Designing a minibinder against the RNA-binding protein Hfq

The target is Hfq from Nitrosomonadaceae.

Target sequence: MDNKKRCLQDLFLTALQEEGIPTLIYLINGIKLQGKIDSFDQETVLLKNSVTQMVYKHSISTVVPTRDFTVPL

Starting binder sequence: SSSSSEEMNAVILANLAISIIREKDPEKREKKVKILRTILEEYDVSPEAKRVFLGFLEEGGKSSPRELVDKLKSELGYSDIFNRTLDILLQ

Structure prediction before any mutation:
Amino acid sequence: MDNKKRCLQDLFLTALQEEGIPTLIYLINGIKLQGKIDSFDQETVLLKNSVTQMVYKHSISTVVPTRDFTVPL
Amino acid sequence: SSSSSEEMNAVILANLAISIIREKDPEKREKKVKILRTILEEYDVSPEAKRVFLGFLEEGGKSSPRELVDKLKSELGYSDIFNRTLDILLQ
């Protein structure tokens, strides 16, 4: 039961979504997507710009805010 | 040998550390330091990442962003994608 620790990725994605931070999603194949986090669940992230794209988490290398941003604790 | 989850967490931590380096307001900087320390203690970060970022805090968080990125590449070295992602944070 050492897995009592909170999920950093959920903290980060929630904060980006709630604050509407412009964000880059880098895919494992090198593709870069730009938008704002609209929502997410265990498997997917919805990234919104002029359209909304569903991105599978297993395809994501990393998620990078495009401006200075600090997760709220 | 590491998971993509560990790589993503390390990038999140690196971005926060760079924000600390660049923060000129001492009160805001101290708040960010406390946030980073809380994440390292209470969240699902790898022991290796925890060690590196606690070291960053013990040195006063005064490295340049470039120096931090170079240290992360040398000490974590997860993948080429991870290393390229860290370079993006220097932009």
């Amino acid at each position: 039961m050492d897995n009592k620790k909170r999920c950093l990725q959920d903290l980060f994605l929630t904060a980006l979504q709630e604050e509407g931070i412009p964000t880059l999603i880098y895919l494992i194949n090198g593709i870069k997507l730009q938008g704002k986090i609209d929502s997410f669940d265990q498997e997917t992230v919805l990234l919104k710009n002029s359209v909304t794209q569903m991105v599978y988490k297993h395809s994501i290398s990393t998620v990078v805010p495009t401006r200075d941003f600090t997760v709220p604790l | 040998s590491s998971s993509s989850s560990e790589e993503m967490n390390a990038v999140i931590l690196a971005n926060l550390a760079i924000s600390i380096i660049r923060e000129k307001d001492p009160e805001k900087r101290e708040k960010k330091v406390k946030i980073l320390r809380t994440i390292l203690e209470e969240y699902d970060v790898s022991p290796e990442a925890k060690r590196v970022f606690l070291g960053f805090l013990e040195e006063g968080g005064k490295s340049s962003p470039r120096e931090l990125v170079d240290k992360l590449k040398s000490e974590l070295g997860y993948s080429d994608i991870f290393n390229r992602t860290l370079d993006i944070l220097l932009q």

All structures and binding effects described here are computational estimates that have yet to be confirmed by experiment.

The first trial puts glutamine in place of Leu13 in the binder's first helix, and leucine and methionine in place of Lys32 and Ile35 in its second. On the target, Leu13 rests against Leu8, Lys32 forms a salt bridge with Asp68, and Ile35 packs against Leu73. The variant is predicted to bind far worse, so the starting sequence remains the working design. Met35 reaches the target's Thr70 as well as Leu73, but Gln13 only grazes Leu8, and Asp68 loses both the salt bridge and a hydrogen bond from the binder's Ser19. Giving up a charge pair and a hydrophobic contact together probably explains the decline.

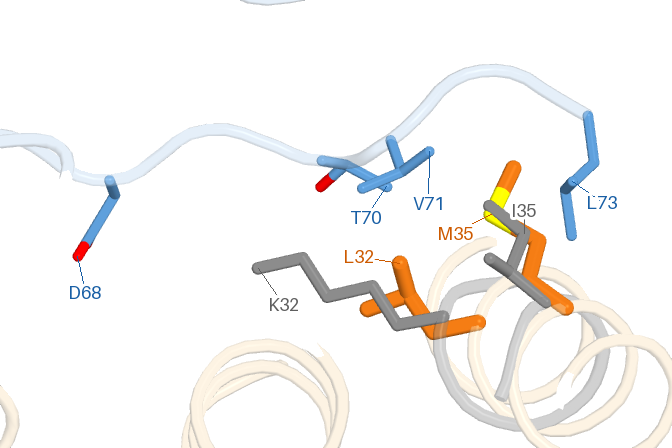
Methionine for Ile35 and leucine for Lys32 near the target's Asp68, Thr70 and Leu73, with old side chains in gray, new ones in orange and target residues in blue. Only one of the repeated predictions is pictured each time, with dashes for its possible hydrogen bonds; only those that persist from model to model count as bonds in the text.

Trial 2 places phenylalanine at Leu16, a first-helix residue that only brushes the target's Thr70. Predicted binding improves, and this becomes the working design. The ring packs against the target's Phe12, Phe69 and Val71, suggesting that it fills a hydrophobic space that leucine leaves open. Nearby contacts shift too, with the binder's Asn9 gaining a hydrogen bond to the target's Gln9.

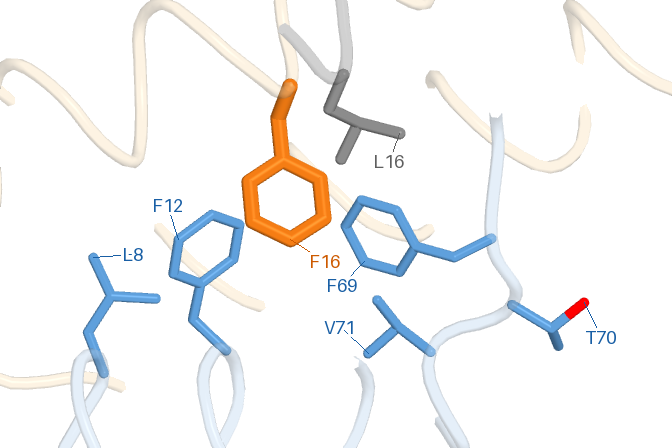
Phenylalanine for Leu16, with the target's Phe12, Phe69 and Val71.

Trial 3 alters the first helix with glutamine in place of Met8, glycine in place of Ile12 and tryptophan in place of Asn15. On the target, Met8 packs against Gln9 and Ile60, Ile12 covers Leu8, Gln9 and Phe12, and Asn15 lightly touches Phe12, Val63 and Pro65. This combination is predicted to bind much worse and is dropped. Gln8 makes hydrogen bonds and Trp15 lies against the target's Pro65, Asp68 and Phe69, but Gly12 keeps almost none of isoleucine's contacts. Glycine likely leaves a cavity and may also destabilize the helix, although its share of the loss is not isolated.

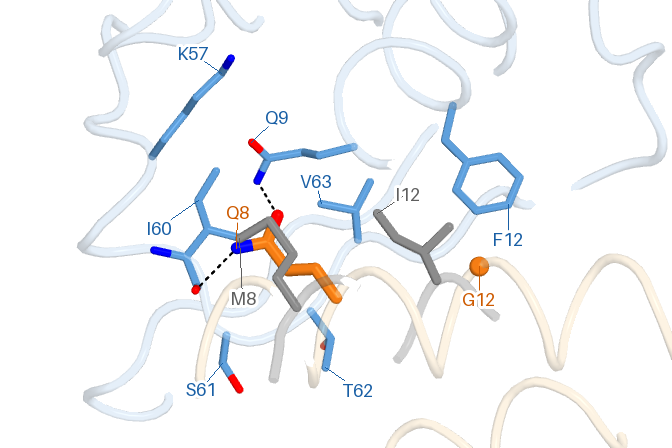
Glutamine for Met8 and glycine for Ile12, with the target's Gln9, Phe12 and Ile60.

Trial 4 substitutes glutamine for Glu41, in the binder's second helix, whose backbone hydrogen-bonds to the target's Lys5. The prediction is essentially unchanged, and the swap is not kept. The same bond persists, as is reasonable for a contact that does not use the side chain.

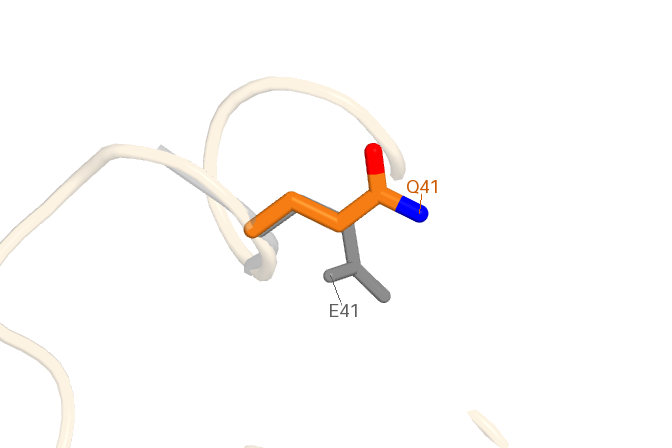
Glutamine for Glu41, with no target residue near enough to be drawn.

In trial 5, serine takes the place of Thr85 in the binder's fifth helix, where threonine hydrogen-bonds to the target's Ser61 and packs against Thr62. The variant is predicted to bind better and becomes the working design. Serine retains the bond to Ser61, adds one to that residue's backbone, and bonds to Thr62 through its own backbone. Removing a methyl group may let the hydroxyl settle more comfortably against this target strand.

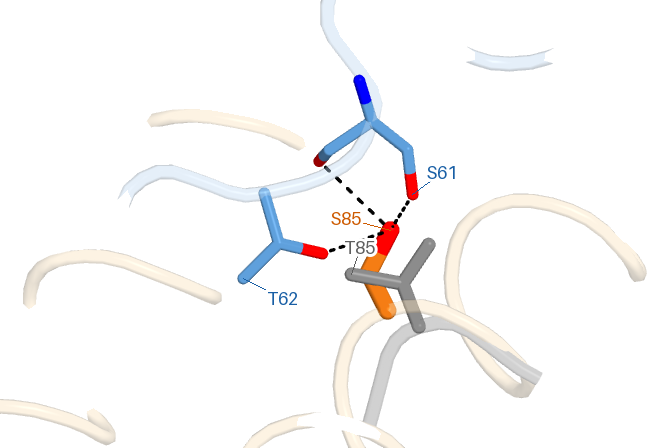
Serine for Thr85, with the target's Ser61 and Thr62.

Trial 6 uses tyrosine in place of Ile35, glycine in place of Tyr43 and threonine in place of Ile81. Ile35 contacts the target's Val71 and Leu73, while Ile81, in the fifth helix, grazes Ile28 and Ser61. Tyr43, in the loop after the second helix, hydrogen-bonds to the target's Arg6 and packs against Arg6, Cys7, Leu8, Leu11 and Leu73. Predicted binding falls sharply, and the swaps are discarded. Tyr35 adds a contact with the target's Pro72, but Thr81 has no lasting partner and Gly43 scarcely reaches the target. Losing the broad surface of the Tyr43 ring is the likeliest cause.

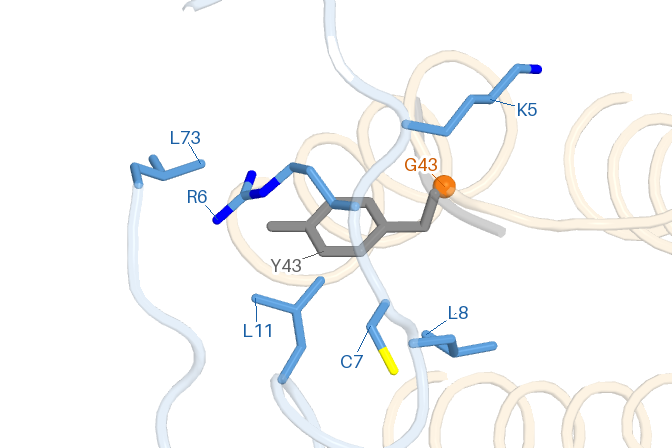
Glycine for Tyr43, with the target's Arg6, Cys7, Leu8, Leu11 and Leu73.

Trial 7 puts phenylalanine in place of the binder's Asn15, which now packs against the target's Phe12 and hydrogen-bonds to the backbone of Val63. The variant is predicted to bind about as well, and the working design stands. The ring meets the target's Phe12, Pro65 and Phe69, but the hydrogen bond disappears and the binder's Phe16 loses touch with Phe69. The gains and losses appear to cancel.

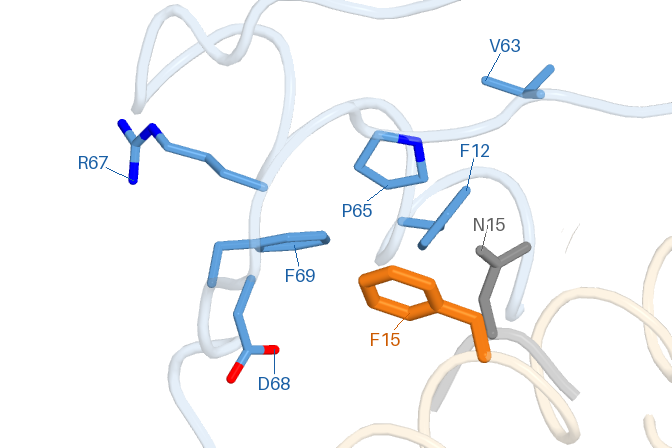
Phenylalanine for Asn15, with the target's Phe12, Val63, Pro65 and Phe69.

Trial 8 combines isoleucine in place of Lys32 with glutamate and glutamine in place of Arg84 and Ser85 in the fifth helix. Lys32 pairs with the target's Asp68, Arg84 has no regular partner, and Ser85 bonds to Ser61 and Thr62. The result is predicted to bind far worse and is set aside. Neither Ile32 nor Glu84 holds a target contact, and Gln85, though still bonded to Ser61, lacks serine's backbone bonds. The binder's Phe16 also slips off the target's Phe12 and Phe69. The missing salt bridge and the longer side chain at 85 could both contribute.

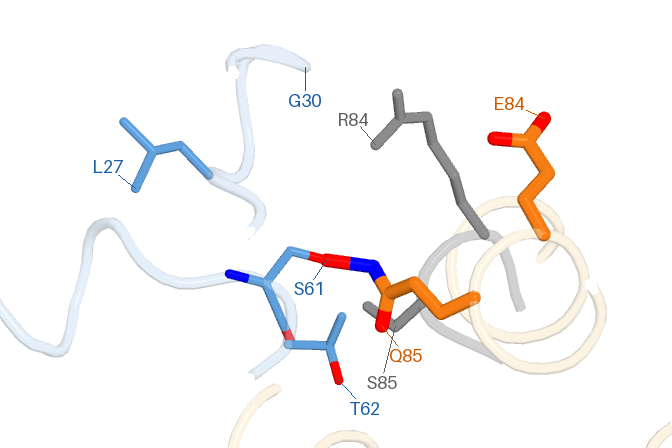
Glutamine for Ser85 and glutamate for Arg84, with the target's Ser61 and Thr62.

Trial 9 introduces alanine in place of Val11, arginine in place of Glu42 and asparagine in place of Tyr43. Val11, in the first helix, skims the target's Thr62. Glu42, ending the second helix, makes a backbone-to-backbone hydrogen bond with the target's Arg6, and Tyr43 covers the patch around Leu8. A large drop in binding is predicted, so none is kept. Ala11 still skims Thr62 and Arg42 bonds to the backbones of the target's Asn3 and Arg6, but Asn43 makes no stable contact. The binder's Glu41 and Asp44 lose backbone bonds as well, suggesting that the tyrosine helps hold this whole stretch in position.

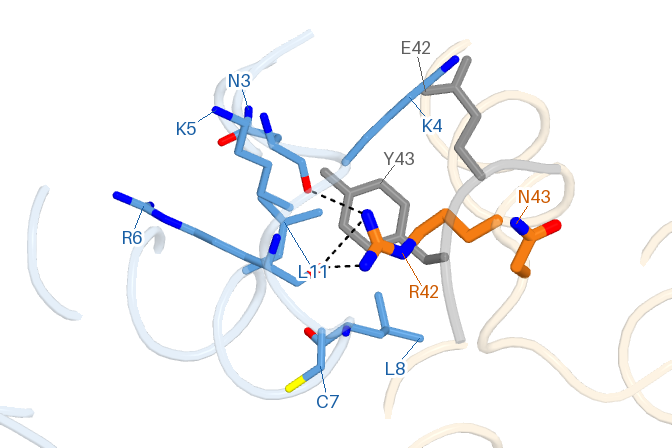
Arginine for Glu42 and asparagine for Tyr43, with the target's Asn3, Arg6 and Leu8.

Trial 10 has only threonine in place of Tyr43, the binder loop residue spanning the target's Arg6, Cys7, Leu8, Leu11 and Leu73. It is predicted to bind worse, and tyrosine stays. Threonine reaches only Arg6 and Leu8 and makes no hydrogen bond to Arg6. This single swap supports the inference that a short side chain cannot cover the patch.

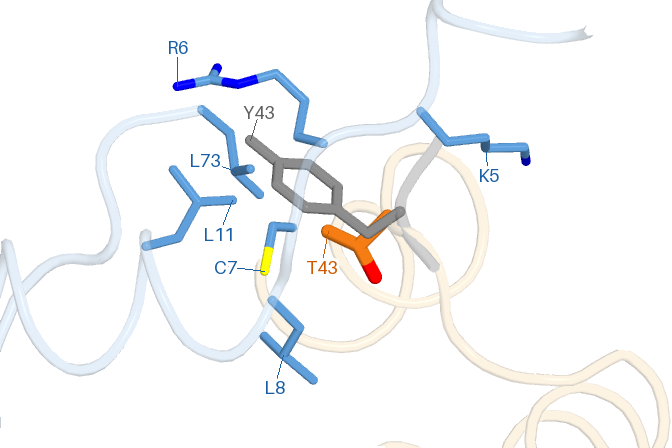
Threonine for Tyr43, with the target's Arg6, Cys7, Leu8, Leu11 and Leu73.

Trial 11 brings together phenylalanine in place of Asn15, tryptophan in place of Glu42 and glutamate in place of Arg84. Asn15 contacts the target's Phe12 and Val63, Glu42 bonds to Arg6 through the backbone, and Arg84 lacks a steady partner. This variant is predicted to bind better, and all three swaps enter the working design. On the target, Phe15 packs against Phe12, Pro65, Asp68 and Phe69, Trp42 keeps the backbone bond while also lying against Arg6, and Glu84 meets Tyr26. The binder's Met8 gains contacts with Thr62 and Val63, and its Glu23 no longer sits close to the like-charged Asp68. Broader packing plausibly helps, but no one swap can be credited, and Phe15 alone made little difference.

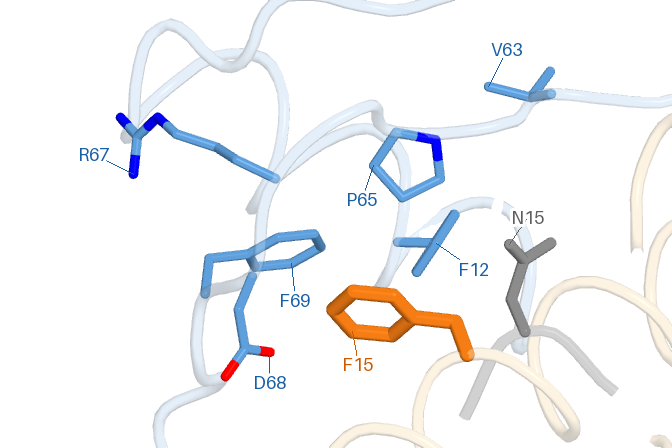
Phenylalanine for Asn15, with the target's Phe12, Pro65, Asp68 and Phe69.

Trial 12 tests glutamate in place of the binder's Asp44, a loop residue that shares a backbone hydrogen bond with the target's Arg6, touches Cys7 and bonds to the backbone of Leu8. Predicted binding holds level, and aspartate is retained. Glutamate keeps only the bond to Arg6, which suggests that the other contacts add little.

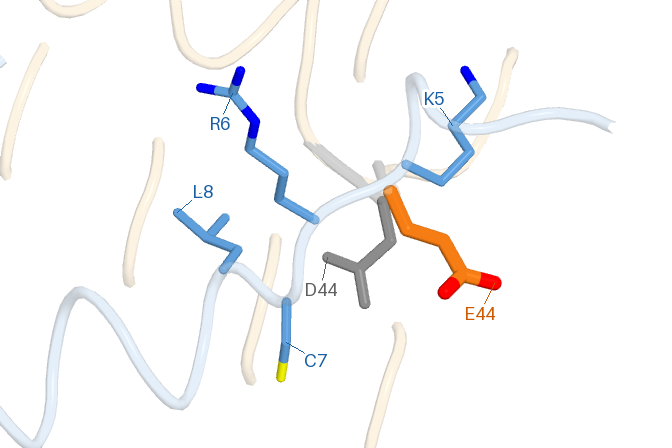
Glutamate for Asp44, with the target's Arg6, Cys7 and Leu8.

Trial 13 puts tyrosine in place of Ile12, glutamate in place of Trp42 and tryptophan in place of Tyr43. On the target, Ile12 covers Leu8, Gln9 and Phe12, Trp42 engages Arg6, and Tyr43 now lies against Arg6, Cys7, Leu8 and Leu11. The variant is predicted to bind much worse and goes no further. Tyr12 and Trp43 keep the same partners, whereas Glu42 hardly touches Arg6 and the binder's Asn9 loses its bond to Gln9. The contacts do not fully explain so large a drop, though the bulkier rings may fit poorly.

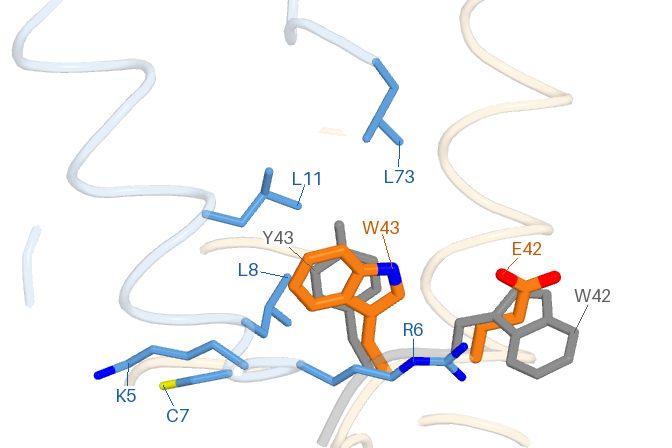
Tryptophan for Tyr43 and glutamate for Trp42, with the target's Arg6, Cys7, Leu8 and Leu11.

Trial 14 changes the first helix with lysine in place of Ser5, valine in place of Ile12 and alanine in place of Phe16. Ser5 hydrogen-bonds to the target's Gln9, Ile12 sits on Leu8, Gln9 and Phe12, and Phe16 rests against Phe12 and Val71. Far worse binding is predicted, and the working design is unchanged. The variant has no reliable modelled placement on the target, so its contacts cannot be read. Shrinking both side chains that meet the target's Phe12 may remove too much hydrophobic surface.

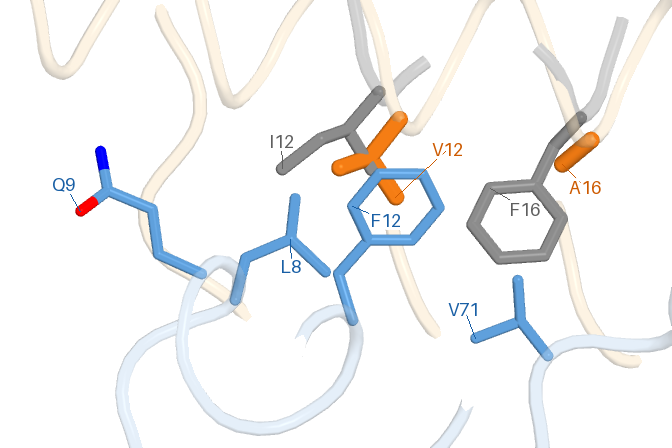
Valine for Ile12 and alanine for Phe16, with the target's Leu8, Gln9, Phe12 and Val71.

Trial 15 has tyrosine in place of Met8, valine in place of Ile12 and aspartate in place of Glu41. Met8 nestles among the target's Gln9, Ile60, Thr62 and Val63, Ile12 covers the neighboring Leu8 and Phe12, and Glu41 bonds to Lys5 through its backbone. This variant too is predicted to bind far worse and is abandoned. Again, how it would sit on the target is uncertain. A rigid ring may not fit where flexible methionine does, and valine may underfill position 12, but these effects cannot be separated.

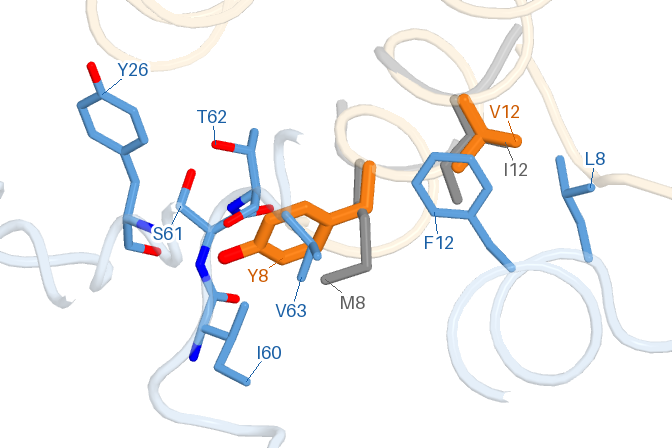
Tyrosine for Met8 and valine for Ile12, overlaid on the working design's pose near the target's Phe12, Ile60, Thr62 and Val63.

Trial 16 places threonine at Ser4, near the start of the binder's first helix, where serine grazes the target's Ile60 and Ser61. No appreciable change in binding is predicted, and serine stays. Threonine also brushes the target's Ile28, but these contacts are probably too light to matter.

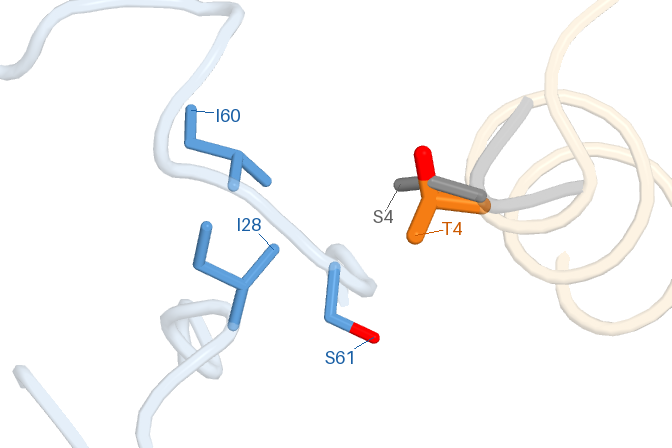
Threonine for Ser4, with the target's Ile28, Ile60 and Ser61.

Trial 17 puts leucine in place of the binder's Asp44, which contacts the target's Arg6, Cys7 and Leu8. The variant is predicted to bind much as before and is not adopted. Leucine packs against the target's Lys5 and preserves the backbone bond to Arg6. Since glutamate preserves it too, the backbone seems to matter more here than the side chain.

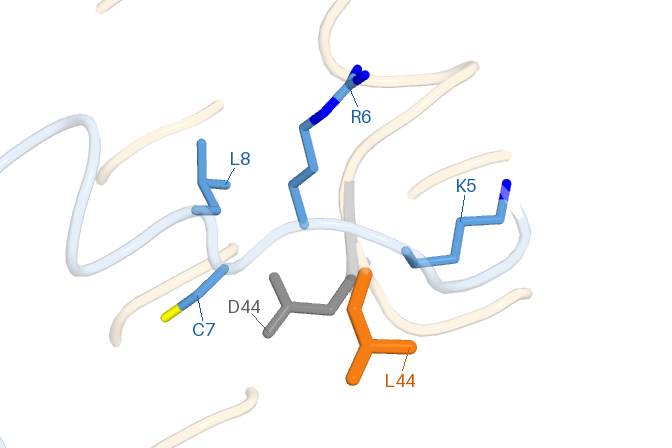
Leucine for Asp44, with the target's Lys5, Arg6, Cys7 and Leu8.

Trial 18 uses alanine in place of the binder's Ser4, which lightly touches the target's Ile60 and Ser61. Predicted binding is about the same, so the working design stands. Alanine keeps only a faint contact with Ser61, consistent with a position at the rim of the interface.

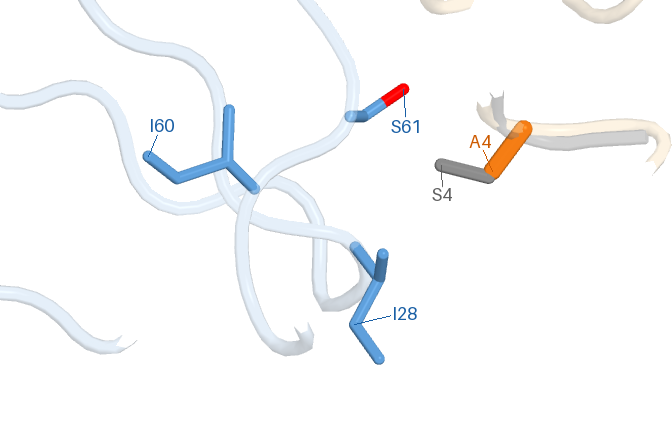
Alanine for Ser4, with the target's Ile28, Ile60 and Ser61.

The best design overall is the one from trial 11, carrying Phe15, Phe16, Trp42, Glu84 and Ser85. It is predicted to bind far better than the starting design, and its interface is modelled with confidence.

Final binder sequence: SSSSSEEMNAVILAFFAISIIREKDPEKREKKVKILRTILEWYDVSPEAKRVFLGFLEEGGKSSPRELVDKLKSELGYSDIFNESLDILLQ

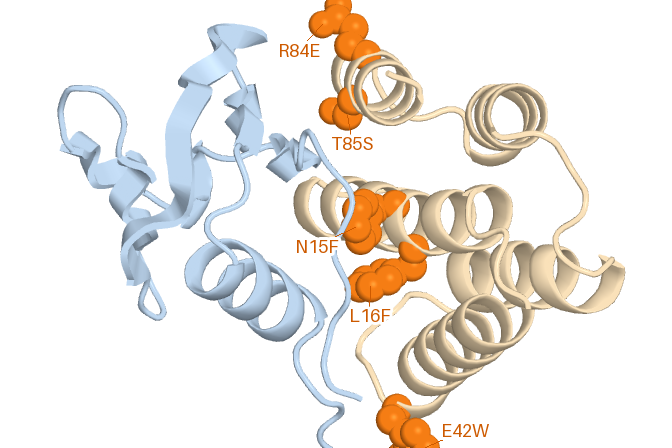
The final complex, with the target in pale blue, the binder in pale orange and the side chains that differ from the start as orange spheres.

Against this target, the predictions favor close hydrophobic coverage of the helix bearing Leu8, Leu11 and Phe12, and of the surface beside it. On the binder, that means phenylalanine at 16 and tyrosine at 43, each supported by a single-swap comparison, along with Met8 and Ile12, whose importance is inferred only from combined swaps. A small hydroxyl side chain at 85 suits the target's Ser61 and Thr62, and the binder's Lys32 supplies a positive partner for Asp68. Phe15, Trp42 and Glu84 are favored as a group. Binder positions 4, 41 and 44 tolerate the single swaps tried, with 41 and 44 apparently working mainly through the backbone.

The predictions argue against short side chains at binder position 43. More tentatively, because the swaps came in combinations, they also argue against shrinking Phe16, making Ile12 either smaller or bulkier, replacing Met8, lengthening Ser85, or trading the charge of Lys32 for a hydrophobic side chain.